Side-chain chemistry of a nanobody against an HTH cro/C1-type domain protein

How can a binder complement a surface where arginines and glutamates lie among leucines, exposed backbone and a proline-containing tail? Charged and polar groups shed water at a cost unless they find partners, while nonpolar groups need a close fit. That is the problem posed by this site on an HTH cro/C1-type domain-containing protein from Planctomycetota.

Target sequence: MTIERNLGEQPLARLLIQLELSPAQLVRASTEQLNHKMVSRATKGRRLTPSVQGKVLRALNAASGREFQLGQLFTYGPPPRAIGE

Starting nanobody: EVQLVESGGGLVQPGGSLRLSCAASGVDLRTGYTGWFRQAPGKGREFVATHREINGVVRTNYADSVKGRFTISRDNAGNSVYLQMNSLRAEDTAVYYCLFETSSPYNPYDINIYWGQGTQVTVSS

In silico complex, binder last:
């Protein structure tokens, strides 16, 4: 039994597919020592610390030019707010 | 049916300029993020520029590699977004894709992303 079965694939994985971005592109966009293992864990449903969640979010926003929120990436993250709040 | 149609690509010499256009139908570009991505041969799609206007306040983002050379703008009347590309370099050679993204305030996981078919930009001597 693995942690991955408990949380399932995270919304981050779908966003990467829709934006046609690879985990490597998030790693390259990061200024905070994000690595490929952290991104892999982020997509696969292992619970991340708030610090690592933040690193992934900032890398995605840098790589995509968007202002995504944690709850749009992770099912266990804070609920996202409406655009313009 | 949402449709995004890019135009304005072509062959240009280094240092030259091009203006890309993206005309949208089936969606109002004012309701979400619009932008441009590009894809060079053998690479993934790379963010170039995004544009959004909320309550009259325009927000744009640019990839570091294009800052100061590229400008994104939106024509609300024509439901179109543009990319003015100046001081073009060989590394700007790619297929350029228009993107539109929206989300629902009541279901933020319901993000929809639409892509155009792309327009080729080739920067070569």
């Amino acid at each position: 039994m693995t942690i991955e079965r408990n949380l399932g694939e995270q919304p981050l994985a779908r966003l990467l597919i829709q934006l046609e971005l690879s985990p490597a592109q998030l790693v390259r966009a990061s200024t905070e020592q994000l690595n490929h293992k952290m991104v892999s864990r982020a997509t696969k449903g292992r619970r991340l610390t708030p610090s690592v969640q933040g690193k992934v979010l900032r890398a995605l926003n840098a790589a995509s030019g968007r202002e995504f929120q944690l709850g749009q990436l992770f099912t266990y993250g804070p609920p996202p707010r409406a655009i313009g709040e | 049916e949402v449709q995004l149609v890019e135009s304005g690509g072509g062959l240009v010499q280094p240092g030259g300029s091009l203006r890309l256009s993206c005309a949208a139908s089936g969606v109002d570009l004012r309701t979400g993020y619009t932008g441009w991505f590009r894809q060079a041969p053998g690479k993934g799609r790379e963010f170039v520029a995004t544009h959004r206007e909320i309550n009259g306040v325009v927000r744009t983002n640019y990839a570091d590699s294009v800052k100061g050379r590229f400008t994104i703008s939106r024509d609300n009347a024509g439901n179109s977004v543009y990319l003015q590309m100046n001081s073009l370099r060989a590394e700007d050679t790619a297929v350029y894709y228009c993107l539109f993204e929206t989300s629902s305030p009541y279901n933020p996981y319901d993000i929809n992303i639409y892509w155009g078919q792309g327009t080729q930009v080739t920067v070569s001597s």

All structures and binding changes here come from computer prediction, not measurement. Numbering is sequential along each chain rather than by an antibody scheme. Substitutions are always in the binder, and each variant is built on and compared with the running best, initially the starting nanobody.

1. E101D shortens a CDR3 glutamate that lies against the target's Arg66 and Phe68 and forms a salt bridge with Arg66. The predicted effect on binding is an improvement. Asp101 gives up Phe68 but keeps the bridge, perhaps holding its charge in place with less flexibility. E101D is carried forward.

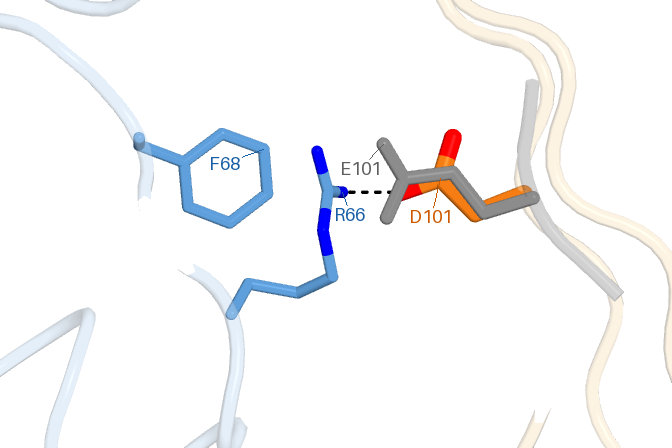
E101D near target Arg66 and Phe68, with the old side chain gray, the new one orange and target residues blue. Each close-up shows one of several predicted models, with close polar atoms joined by dashes; the text goes by what most predictions agree on, which may be fewer bonds.

2. R59S+S104Q replaces a CDR2 arginine paired with the target's Glu67 and a CDR3 serine that grazes its Gln72. Modelled binding holds steady. Ser59 hardly reaches Glu67, and Gln104 finds no lasting partner. The salt bridge may be dispensable, although the substitutions could mask each other. Neither is kept.

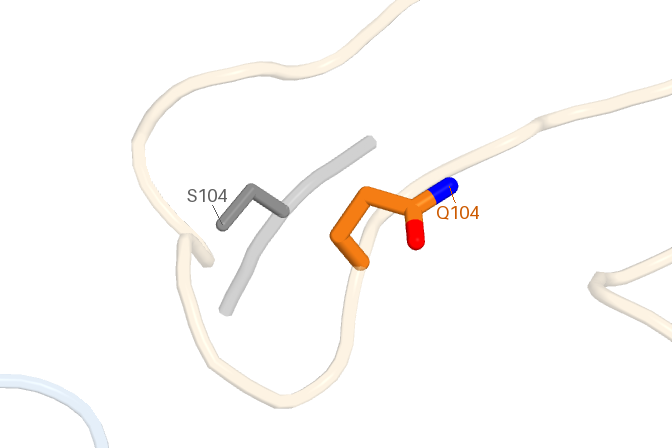
S104Q, with the old binder laid onto the new pose and no target residue near enough to draw.

3. P105L changes a CDR3 proline resting on Ile83 in the target's tail. The variant is expected to surpass the running best in binding. Leu105 meets target Gln72, Pro80 and Ala82, while binder Tyr109 gains contacts with Glu9 and Gln10. A larger nonpolar side chain and a freer backbone plausibly help the loop settle. P105L stays.

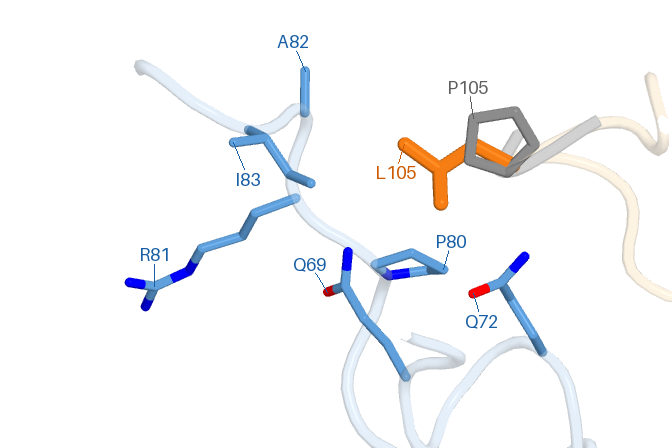
P105L among target Gln69, Gln72, Pro80, Arg81, Ala82 and Ile83.

4. Y109D removes that CDR3 tyrosine, which hydrogen-bonds to the target's Glu9 backbone and lies against Gln10, Pro11, Arg14 and Thr75. The predicted grip loosens sharply. Asp109 makes a salt bridge with Arg14, but this apparently cannot replace the ring's broad contact. Tyr109 is retained.

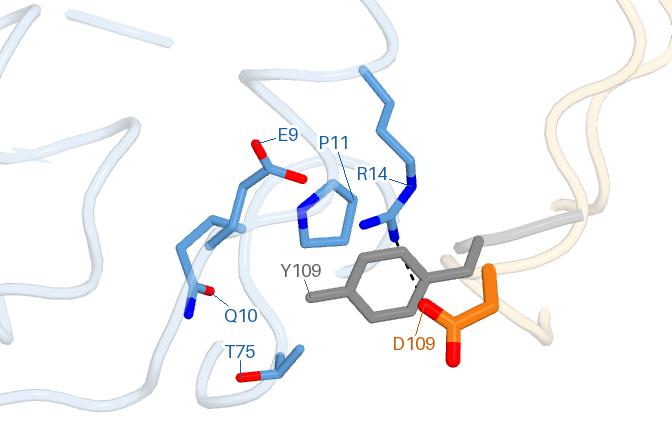
Y109D with target Glu9, Gln10, Pro11, Arg14 and Thr75.

5. D101Y puts an aromatic ring in place of the aspartate paired with target Arg66. A large impairment is predicted. The model cannot place this variant reliably, so its contacts are unknown; lost charge and added bulk are both plausible causes. Asp101 remains.

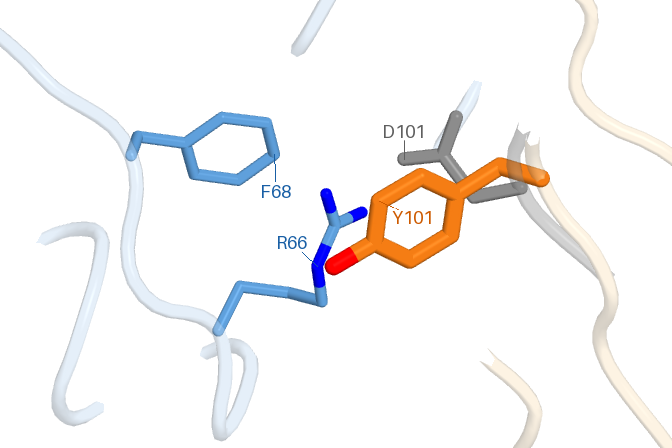
D101Y near target Arg66 and Phe68, with the variant laid onto the earlier design's pose.

6. I111Y enlarges a CDR3 residue nestled against the target's helical Arg14, Leu15 and Gln18. Computed binding is about unchanged. Tyr111 touches Leu15 and Gln72 and hydrogen-bonds to the Gln72 backbone, while its own backbone bonds to Gln18. Binder Leu105 moves onto Ile83 from its previous partners, so gains and losses may cancel. The running best keeps Ile111.

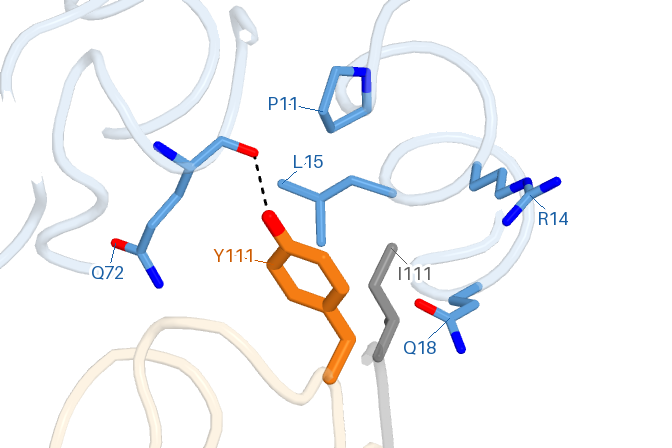
I111Y among target Pro11, Arg14, Leu15, Gln18 and Gln72.

7. D101G+I111V trims both the partner of target Arg66 and the isoleucine on the Arg14–Gln18 stretch. The variant is expected to bind far less well than the running best. No dependable pose emerges. Glycine cannot form the salt bridge and valine offers less nonpolar surface, but their effects cannot be separated. Both are dropped.

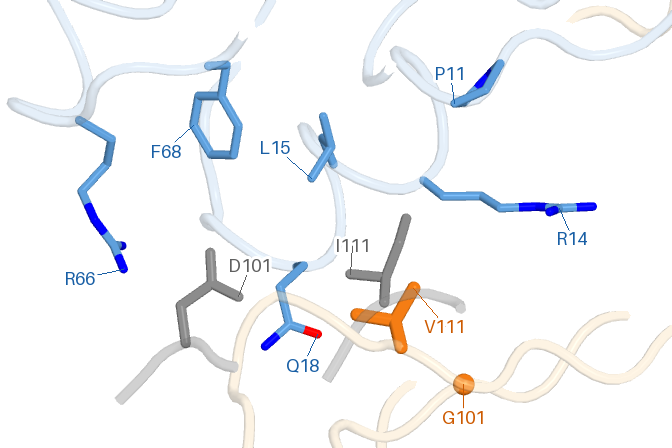
D101G+I111V with target Pro11, Arg14, Leu15, Gln18, Arg66 and Phe68.

8. L99N makes a polar residue of a CDR3 leucine that only brushes target Leu19. The modelled grip tightens. Asn99 hydrogen-bonds to Arg66, and binder Tyr33 and Arg59 close in on Glu67. The leucine was doing little for the interface, and an amide probably makes a better neighbor for the charged Arg66. L99N is carried forward.

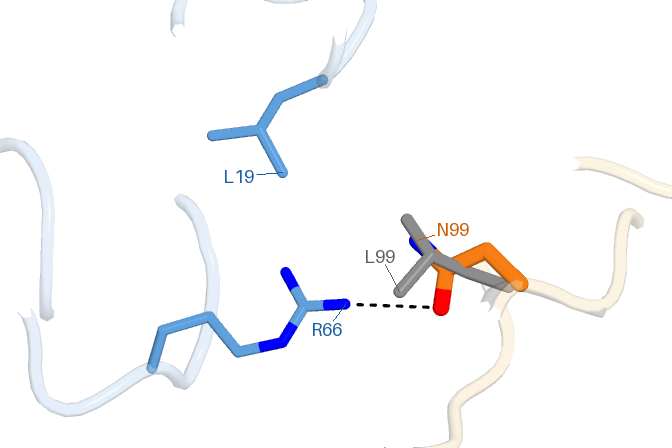
L99N with target Leu19 and Arg66.

9. Y109T shrinks the CDR3 tyrosine, which in the running best now rests on target Pro80. The prediction is a severe impairment. Thr109 merely skims Arg14, Leu15 and Gln18, and the pose shifts, costing framework contacts with Ser64 and Glu20. Since aspartate also fares badly here, the ring may help seat the whole binder. Tyr109 stays.

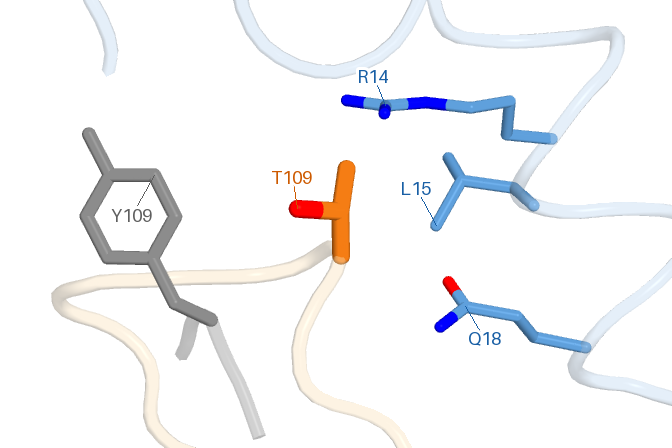
Y109T near target Arg14, Leu15 and Gln18, with the old binder laid onto the new pose.

10. D101Q exchanges the carboxylate paired with target Arg66 for a longer, neutral amide. Predicted binding worsens. Gln101 hydrogen-bonds to Arg66 and the Ser64 backbone, yet these neutral bonds seem a poor substitute for the salt bridge. The substitution is discarded.

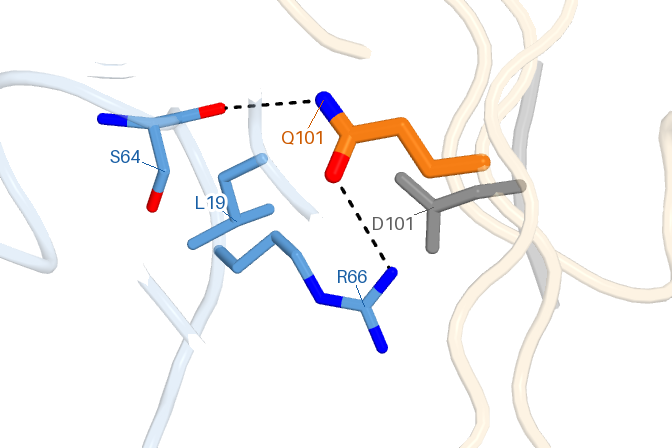
D101Q near target Leu19, Ser64 and Arg66, with the old binder laid onto the new pose.

11. G35Q+N112K alters a CDR1 glycine with no stable target contact and a CDR3 asparagine at the fringe of target Gln18. The variant is expected to outdo the running best in binding. Gln35 hydrogen-bonds to the Ser64 backbone and lies against Arg66, whereas Lys112 stays peripheral. Binder Ser104 gains a hydrogen bond to Arg66 as Asn99 loses its own. Filling space beside Arg66 is a plausible explanation, but neither substitution is tested alone. Both are kept.

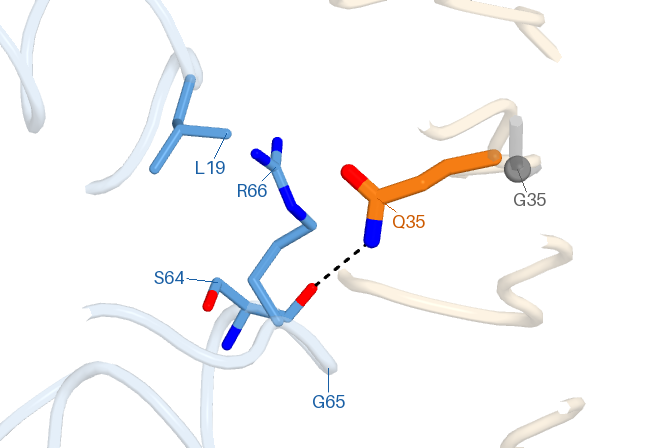
G35Q with target Leu19, Ser64, Gly65 and Arg66.

12. L105T+I113Y changes two CDR3 residues. Leu105 now lies on target Ile83 and makes backbone hydrogen bonds with Ile83 and Gly84, while Ile113 covers Gln18 and Leu19. The computed grip becomes much looser. With no trustworthy pose, the cause is open: threonine may cover the tail poorly, or tyrosine may crowd the helix. Neither is adopted.

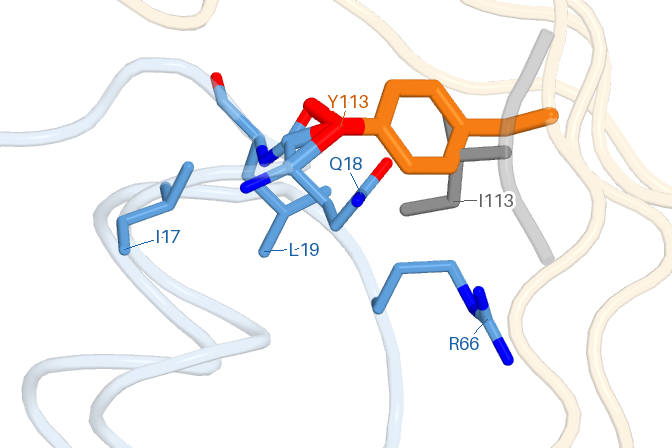
I113Y with target Ile17, Gln18, Leu19 and Arg66.

13. R52G strips the side chain from a CDR2 arginine that now forms a salt bridge with target Glu67. The model predicts an impairment. Gly52 makes no lasting contact, and binder Tyr33 also loses Glu67, suggesting that the arginine helps organize this polar cluster. Arg52 remains.

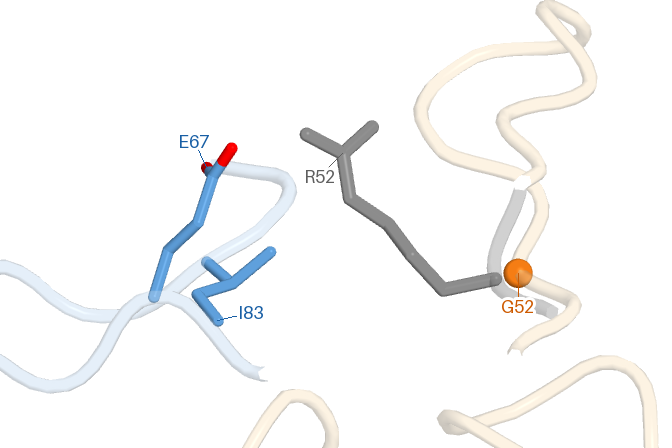
R52G with target Glu67 and Ile83.

14. Y33R replaces the CDR1 tyrosine that lies across target Arg66 and Glu67 and hydrogen-bonds to the latter. Modelled binding worsens greatly. The variant has no reliable pose. Arginine could in principle pair with Glu67, but it sacrifices the ring and brings positive charge close to Arg66. Tyr33 is retained.

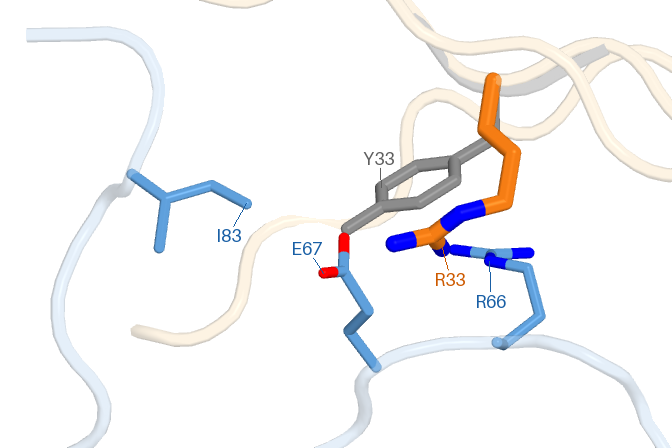
Y33R near target Arg66, Glu67 and Ile83, with the variant laid onto the earlier design's pose.

15. D101S puts a small hydroxyl side chain where aspartate pairs with target Arg66. The variant is expected to fall short of the running best in binding. Ser101 scarcely reaches Arg66, and binder Tyr33 and Arg59 lose their packing on Glu67. As with glutamine, polarity without charge appears insufficient. Asp101 stays.

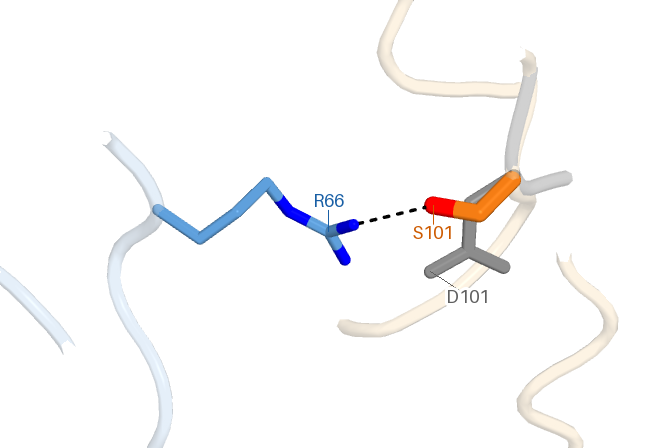
D101S with target Arg66.

16. Y33D places an acid where the tyrosine spans target Arg66 and Glu67. The predicted grip slackens drastically. Asp33 finds no stable partner, and binder Arg59 loses its bridge to Glu67, although Gln35 and Asn99 gain hydrogen bonds to Arg66. Repulsion from Glu67 may contribute, but the poor showing of both charges points to the missing ring. Y33D is dropped.

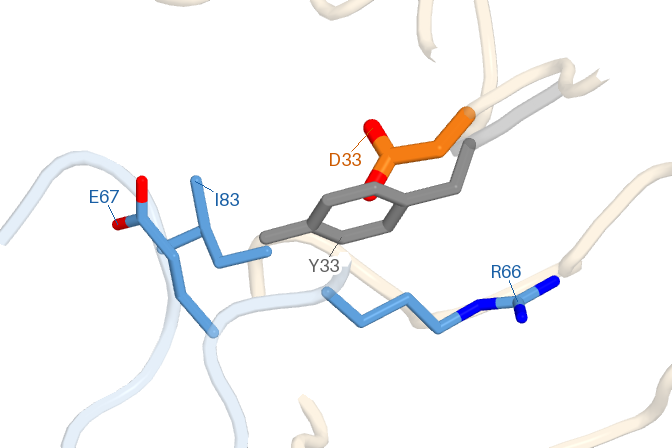
Y33D with target Arg66, Glu67 and Ile83.

The overall best is variant 11, which carries G35Q+L99N+E101D+P105L+N112K. It is predicted to bind far better than the starting nanobody, and its interface is modelled with confidence.

Final sequence: EVQLVESGGGLVQPGGSLRLSCAASGVDLRTGYTQWFRQAPGKGREFVATHREINGVVRTNYADSVKGRFTISRDNAGNSVYLQMNSLRAEDTAVYYCNFDTSSLYNPYDIKIYWGQGTQVTVSS

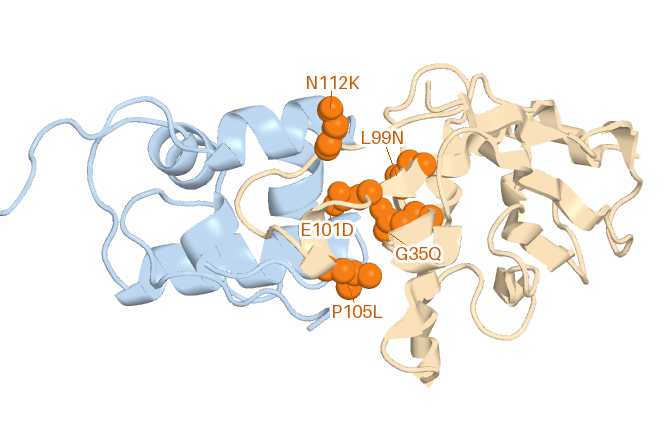
The whole final complex, with the target pale blue, the binder pale orange and side chains that differ from the start as orange spheres.

The predictions favor a binder built around the target's Arg66 and Glu67. For Arg66, they favor a short acid at binder position 101, with aspartate ahead of glutamate, glutamine, serine and tyrosine. Polar neighbors fit too: Asn99, and possibly Gln35, which arrives only alongside Lys112. For Glu67, they favor Arg52 and the ring and hydroxyl of Tyr33, while Arg59 may matter less.

Around this polar center, the models favor nonpolar cover. Binder Leu105 and Tyr109 engage the target's tail at Ile83 and Pro80. Ile111, Ile113 and Trp115 line the helix bearing Leu15, Gln18 and Leu19, with tyrosine tolerated at 111. Framework Phe37, Arg45 and Phe47 also touch the target, but their preferences are untested.

The predictions argue against removing the charge at 101 or 52, placing either charge at 33, or shrinking Tyr109, even in exchange for a new salt bridge.